Design review of a minibinder against the putative ubiquitin conjugating enzyme MmsB

The target is MmsB, a putative ubiquitin conjugating enzyme from Dikarya. Its sequence, which may be one domain of the protein, is: MAAKIPRNFRLLEELEKGEKGLGAEACSYGLADGEDMMMSNWNGTILGPPHSVHENRIYSVQIHCGPDYPDNPPTIQFISRVNIPCVDQKTGKVDPAKLPCLAQWKREYTMETILLEIRRYMALPQHKKLPQPPEGTNF

The site is a mostly helical surface with a neighboring loop. The starting design is a 65-residue minibinder: SNERYRALSPAGRAEARVRFSPIMDLIERQKEVYAAQADGEEREEVKRRFSDIRGRFREFYDAAA

This is the structural model for those sequences.
Amino acid sequence: MAAKIPRNFRLLEELEKGEKGLGAEACSYGLADGEDMMMSNWNGTILGPPHSVHENRIYSVQIHCGPDYPDNPPTIQFISRVNIPCVDQKTGKVDPAKLPCLAQWKREYTMETILLEIRRYMALPQHKKLPQPPEGTNF
Amino acid sequence: SNERYRALSPAGRAEARVRFSPIMDLIERQKEVYAAQADGEEREEVKRRFSDIRGRFREFYDAAA
């Protein structure tokens, strides 16, 4: 069952930007499986922001773009452990109600938008000094 | 910092050659599927759009290799 053409080209445009590294210096993303016709499952990374307890840590996340993407936001789940309020400490799932771009999603937002906002969230004064799990641990 | 990040990201952990064939094959398969769902001028436009984006990926991988 084929996805809608607009969704498919949107995801190809995001893939192109992710492969070329043109989006953000501190984030990356790409297909988790190159044979995934629906381009639903993606891997992402976030470089922890400077001047925070996250500095120089590399966080791996999984991004799932459902069949209604980009009308509905993707879901995000951390693989790397991280202690910030928007991430469920048992599952690593990002709570969409707690991240502004997911809580008030607009179809022009992208996977890059989300990753950059999470990075900004890590750097907020109330989050940037939270005790963190050991580097390299996963959920 | 930036070198470490690239080494651990999907783009930084894979050489362009490793990703090239699967991505090109994926776009070609998508082109076949979506073109089959369209008729006449729409089919040709769909084929053109997929060929254009596949060409951009090929140019990128050729330059990165």
């Amino acid at each position: 069952m084929a996805a809608k053409i607009p969704r498919n080209f949107r995801l190809l445009e995001e893939l192109e930007k992710g492969e070329k590294g043109l989006g953000a210096e501190a984030c990356s993303y790409g297909l988790a499986d190159g044979e995934d016709m629906m381009m639903s499952n993606w891997n992402g990374t976030i470089l922890g922001p400077p001047h925070s307890v996250h500095e120089n840590r590399i966080y791996s996340v999984q991004i799932h773009c459902g069949p209604d993407y980009p009308d509905n936001p993707p879901t995000i789940q951390f693989i790397s452990r991280v202690n910030i309020p928007c991430v469920d400490q048992k599952t690593g799932k990002v709570d969409p109600a707690k991240l502004p771009c997911l809580a008030q999603w607009k179809r022009e937002y992208t996977m890059e938008t989300i990753l950059l906002e999470i990075r900004r969230y890590m750097a907020l004064p109330q989050h940037k000094k939270l005790p963190q799990p050991p580097e390299g641990t996963n959920f | 910092s930036n070198e470490r990040y690239r080494a651990l990201s999907p783009a930084g952990r894979a050489e362009a050659r490793v990703r090239f064939s699967p991505i090109m094959d994926l776009i070609e398969r998508q082109k076949e599927v979506y073109a089959a769902q369209a008729d006449g001028e729409e089919r040709e436009e769909v084929k053109r759009r997929f060929s254009d984006i596949r060409g951009r990926f090929r140019e990128f991988y050729d330059a990165a290799a």

On the target, the helical surface offers hydrophobic F9, L12 and L15 among polar N8, E16, E19 and K20, and the loop adds M37 and M39. The binder lays its second and third helices across this site, while R4 and Y5 on its first helix reach a separate patch that includes target S28, L47 and N56. All structures and binding effects described here are computed, and none has been measured. Substitutions always refer to the binder, and each trial is made on the running best and compared with it.

The first trial, Q30N/V46L, is predicted to bind more tightly than the starting design. On the second helix, binder Q30 hydrogen bonds to target N8 and the backbone of M37. The shorter N30 keeps those bonds and rests against N8 instead of M37. On the third helix, binder V46 only grazes target I5, whereas L46 reaches P6. Binder Y34 also gains contact with target P6 and the backbone of N8. This end of the interface seems to fit more closely, though neither substitution can be credited alone. Both are carried forward.

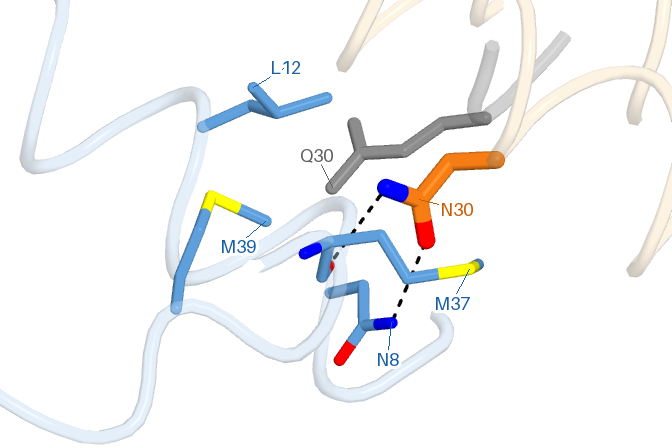
Q30N beside target N8, L12, M37 and M39, with the old side chain gray, the new one orange and target residues blue. These views use one predicted model apiece and draw its polar contacts as dashes; the text follows the consensus of the predictions, so the two can differ.

The F57T/Y61I substitutions sharply reduce predicted affinity. On the third helix, binder F57 lies against target L15 and E16, and Y61 hydrogen bonds to target E19. The variant cannot be placed reliably on the target. Both new residues are smaller and beta-branched, so lost contact and a less stable helix are each plausible causes. The running best stands.

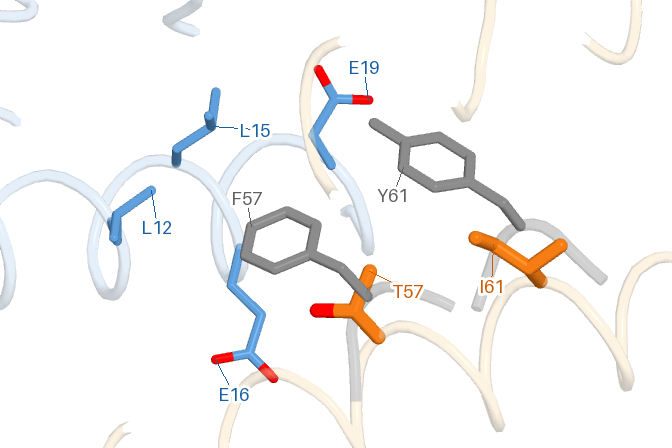
F57T/Y61I with target L12, L15, E16 and E19.

Modelling suggests that P22Y/F57M hinders recognition of the target. Binder P22, on the second helix, hardly meets the target loop, while Y22 lies along target G34 and E35 and hydrogen bonds to the backbone of G34 and D36. Binder M57, however, trades target L15 for E19, and the binder shifts, drawing Y5 off target A26 and L47. The new loop contacts may not make up for the lost hydrophobic ones. Neither substitution is kept.

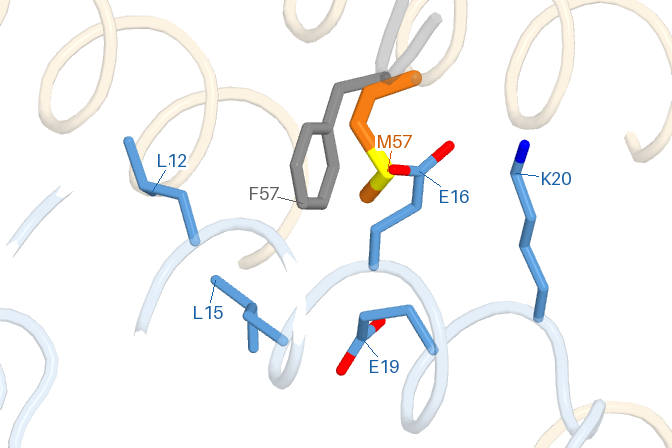
F57M with target L12, L15, E16, E19 and K20.

S1Y/P22N/F50W is flagged in the predictions as probably much looser than the running best. At the binder's N-terminus, Y1 finds no lasting contact, while N22 touches target G34. On the third helix, W50 covers target F9 and L12 as F50 does, but the binder shifts and Y5 again leaves target A26 and L47. The larger ring may be hard to accommodate, although the trial does not isolate it. The set is dropped.

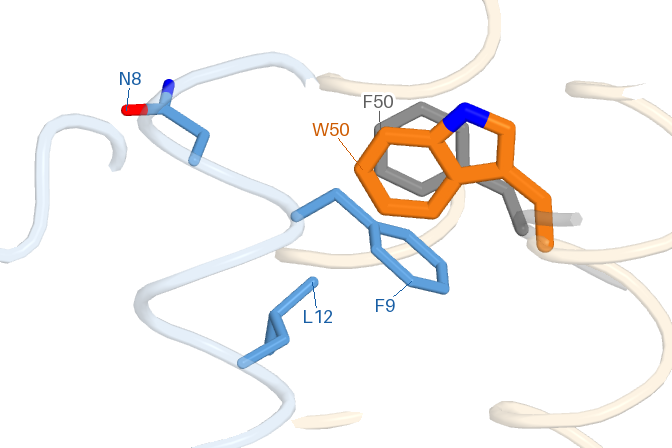
F50W with target N8, F9 and L12.

The S1D/F60P substitutions greatly reduce computed affinity and are discarded. Binder F60, late in the third helix, rests on target E19 and K20. P60 makes no steady contact, nor does D1, and the binder moves on the target. Proline lacks the backbone amide hydrogen that a helix uses, so it probably disturbs the helix as well as removing the ring's packing.

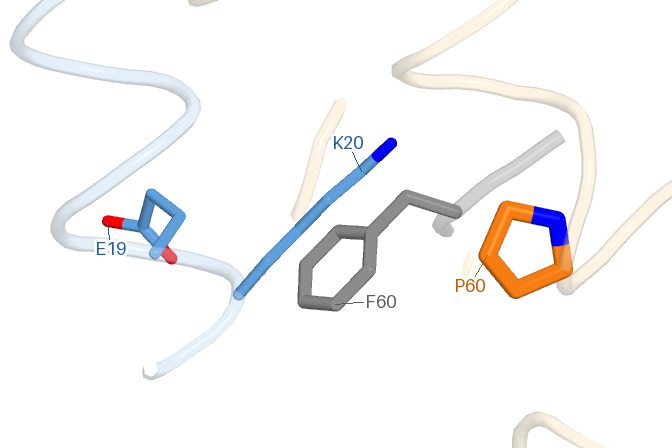
F60P with target E19 and K20.

The model suggests that F50Y/F57L strongly hinders recognition. Binder Y50 still meets target F9 and L12, but L57 holds only target E16 and loses L15. Farther away, binder N30 and Y34 give up contacts around target N8 and P6. A hydroxyl in a hydrophobic patch could be costly, as could leucine's shorter reach. The running best is unchanged.

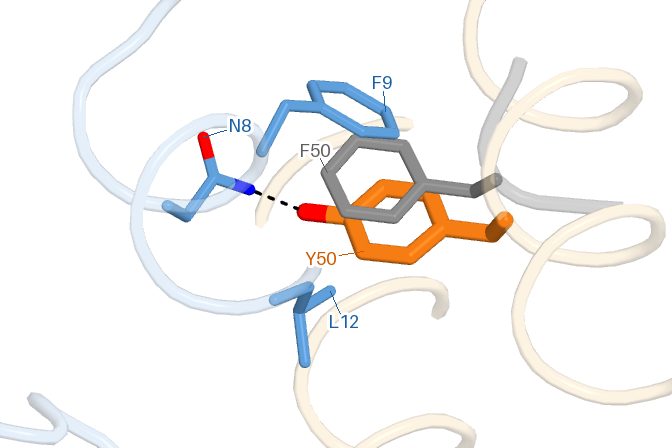
F50Y with target N8, F9 and L12.

L8A/L26F/L46V is expected to bind far more loosely than the running best and is not kept. Binder position 8, in a loop, only brushes the target before and after. On the second helix, F26 retains the contacts of L26 with target M37 and M39 and adds L12, yet binder V33 comes off M37. Returning position 46 to valine loses target P6. Crowding at the loop and the shorter side chain at 46 may both contribute.

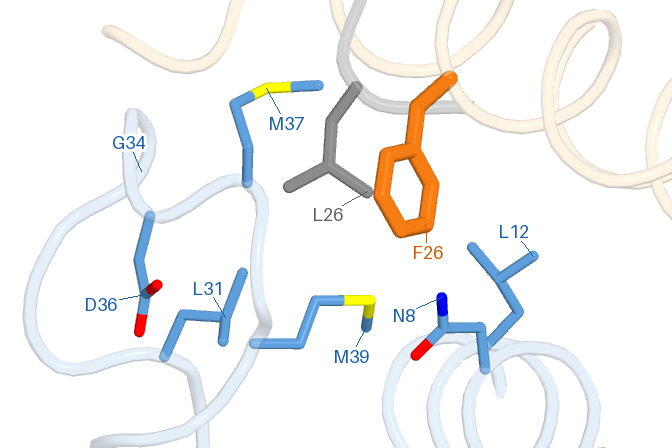
L26F with target L12, M37, M39 and nearby residues.

The I23M/L26W substitutions cause a large fall in predicted affinity. On the second helix, binder I23 sits on target L15 and L26 on the loop methionines. No dependable complex emerges for the variant, so its contacts cannot be read. Tryptophan may be too bulky here, in line with the phenylalanine trial, but I23M could share the blame. Both are set aside.

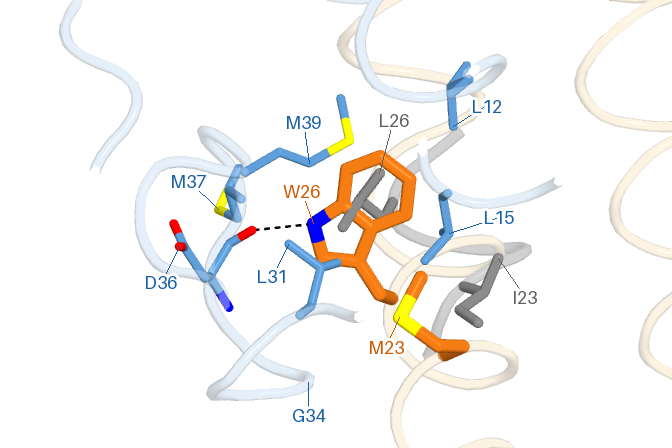
L26W and I23M with target residues including L12, L15, M37 and M39.

Modelling suggests that R49M/F60M enhances recognition of the target. Both positions lie on the third helix. Binder R49 touches target I5 and F9, and M49 keeps just F9, while M60 meets target E19 and K20 as F60 does. The contacts alone do not explain the gain. An uncharged side chain may suit the F9 ring better, and flexible methionine may settle well along the aliphatic parts of glutamate and lysine. Both substitutions join the running best.

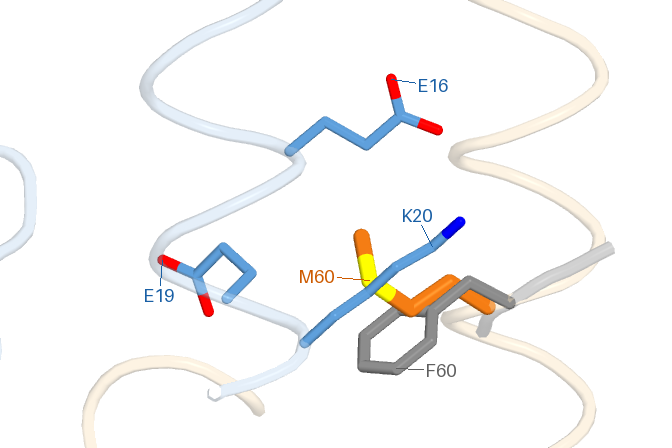
F60M with target E16, E19 and K20.

R29K/E45M/F57L is flagged as probably much looser in predicted binding and is rejected. In the running best, binder R29 on the second helix hydrogen bonds to the backbone of target E35 and leans on M37, while binder E45 on the third scarcely reaches target M1. The variant's placement is too uncertain to interpret. F57L has already been seen to lose target L15, which makes it a suspect, though lysine may also fail to replace the arginine.

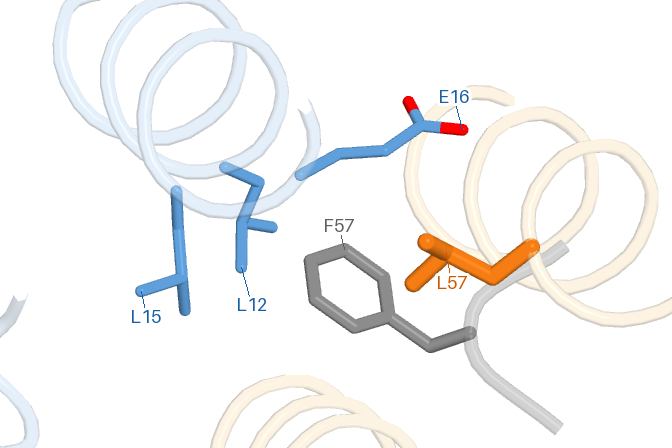
F57L with target L12, L15 and E16.

The L26P/I27M substitutions severely reduce modelled affinity, and the running best stays. Binder L26 and I27 normally cover target M37, M39 and L12, but the variant has no reliable bound arrangement. A proline within the second helix would be expected to distort it just where it crosses the site. The effect of I27M cannot be separated from this.

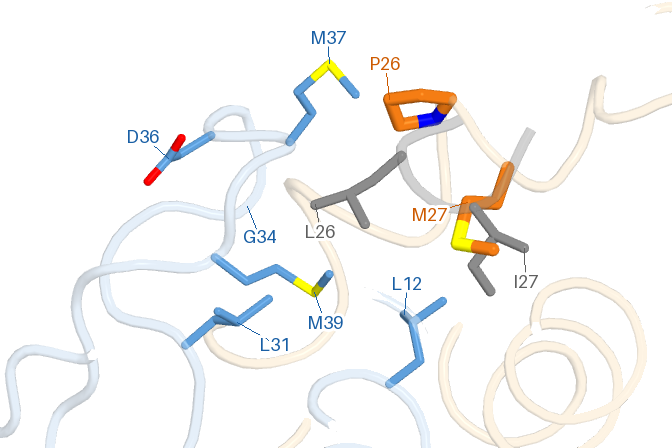
L26P/I27M, with the variant laid onto the earlier design's pose, near target L12, M37 and M39.

The model suggests that R4Y/L8A has little effect on recognition. By this stage binder R4 has no stable contact with the target, and Y4 makes none either. Binder L8 now touches target I58, a contact that A8 loses. That contact appears dispensable, which hints that L8A is not the main problem in L8A/L26F/L46V. Neither substitution is adopted.

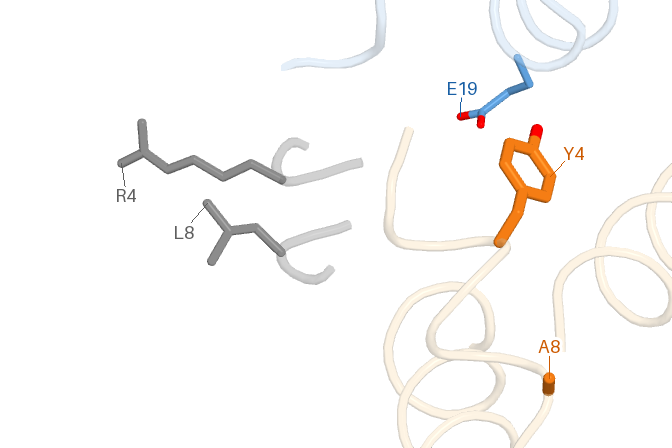
R4Y/L8A near target E19, with the old binder laid onto the new pose.

N2T/Y5F/F20L is predicted to bind more tightly than the running best. Binder position 2 has no steady contact in either form, and L20 on the second helix meets target E19 as F20 does. The visible change is in the first helix: Y5 lies on target L47 and I58, whereas F5 lies on E19 in a shifted pose. Binder R4 now hydrogen bonds to the backbone of target E19 and rests on K20, and binder R19 adds packing against E19. Gathering these side chains around the main site may explain the gain, but no single substitution is isolated. All three are carried forward.

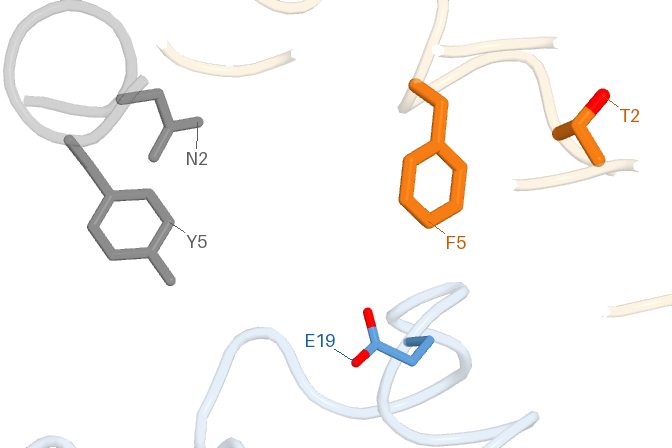
Y5F and N2T with target E19, the old binder laid onto the new pose.

The R19Y/F50Q substitutions reduce predicted affinity by a wide margin and leave no trustworthy pose. On the second helix, binder R19 forms a salt bridge with target E19 that tyrosine cannot reproduce. Glutamine at 50 puts a polar amide where a ring covers target F9 and L12. Either loss could be serious, and the pair is dropped.

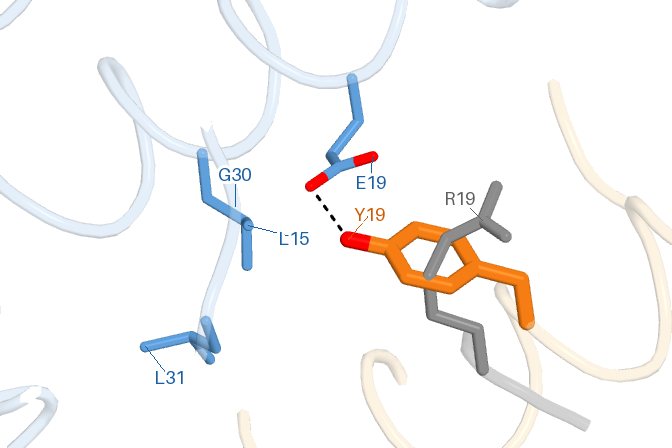
R19Y with target L15, E19, G30 and L31.

Modelling suggests that I27M/F57Y greatly hinders recognition. Binder M27 stays on target L12. Y57 hydrogen bonds to the backbone of target L12 and E16 and packs against both, but leaves L15. Although binder R56 gains a salt bridge with target E13, binder R29, N30 and V33 lose contacts with target E35, N8 and M37, respectively. The added polar bonds seem to come at the expense of the existing fit. Neither substitution is kept.

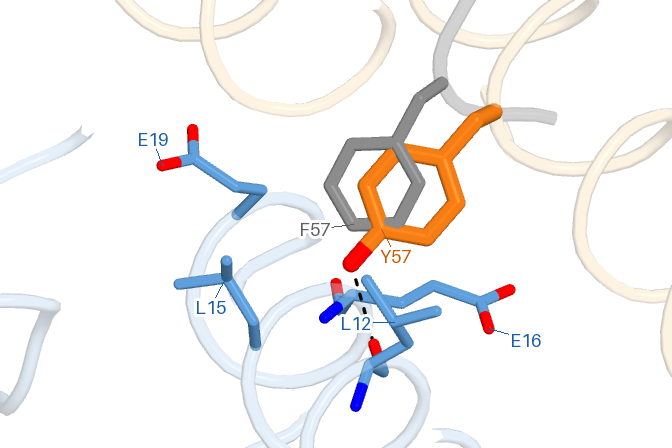
F57Y with target L12, L15, E16 and E19.

E42Q/I53V is probably indistinguishable from the running best in computed binding. On the third helix, Q42 loses the contact that E42 makes with target A3, and V53 loses target E13 while keeping F9 and L12. This suggests that the hydrophobic contacts at 53 matter more than these peripheral ones. The running best keeps E42 and I53.

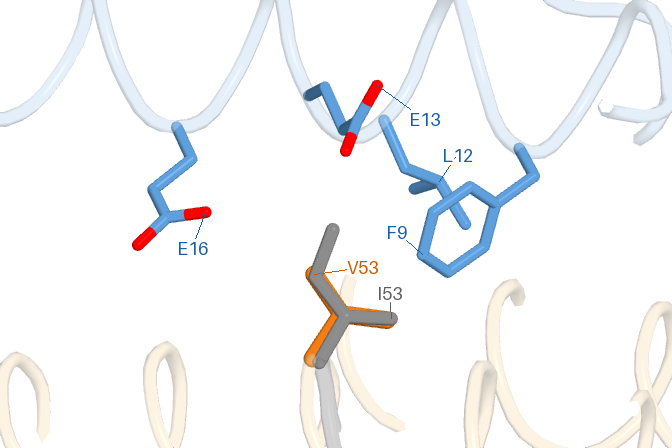
I53V with target F9, L12, E13 and E16.

The R4F/Y34T/L46H substitutions markedly reduce expected affinity and are not retained. Binder F4 only skims target E19 and K20, without the backbone hydrogen bond of R4, and binder F5 and M60 also come off E19. At the other end, binder T34 hydrogen bonds to target N8 but lacks the tyrosine's packing on P6 and N8, while H46 keeps target P6 and loses A3. Thinner contact at both ends of the interface plausibly accounts for the large drop.

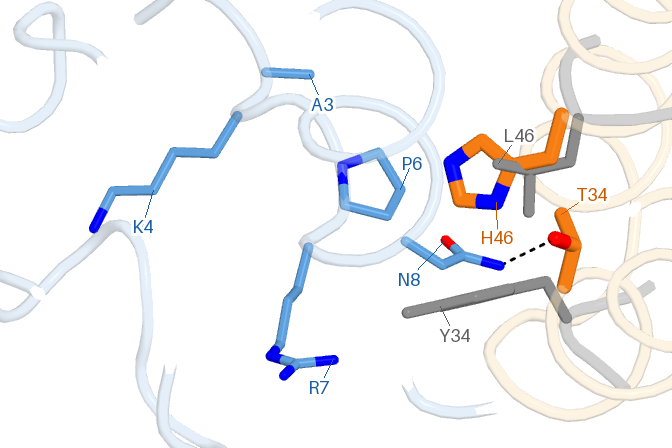
Y34T and L46H with target A3, K4, P6, R7 and N8.

The overall best design carries N2T/Y5F/F20L/Q30N/V46L/R49M/F60M. It is predicted to bind far better than the start, and its interface is modelled with confidence. Its sequence is: STERFRALSPAGRAEARVRLSPIMDLIERNKEVYAAQADGEEREELKRMFSDIRGRFREMYDAAA

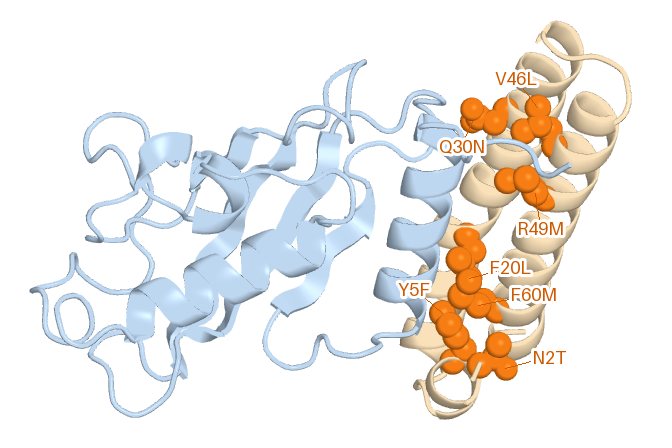
The whole final complex, with the target pale blue, the binder pale orange and side chains that differ from the start as orange spheres.

The predictions favor a binder that covers target F9, L12 and L15 with closely fitted hydrophobic side chains: isoleucine at 23 and 27, phenylalanine at 50 and 57, and isoleucine or valine at 53, with methionine alongside at 49. At the target's M37 and M39 loop they favor leucine at 26, supported by binder R29 and V33. Toward target P6 and N8, the preferred combination is a short amide at 30, tyrosine at 34 and leucine at 46. Around target E16, E19 and K20, it is salt bridges from binder R19 and R56, a bond from R4 to the target backbone, and nonpolar packing from F5, L20 and M60.

The predictions disfavor designs that add proline within the contacting helices, place an aromatic ring at 26, make 50 larger or more polar, or replace F57 with threonine, methionine, leucine or tyrosine. Each of these substitutions comes with others, so the warnings are inferences, best supported at 57, where every variant with a readable pose loses target L15. Extra hydrogen bonds do not appear to compensate when that hydrophobic packing is lost.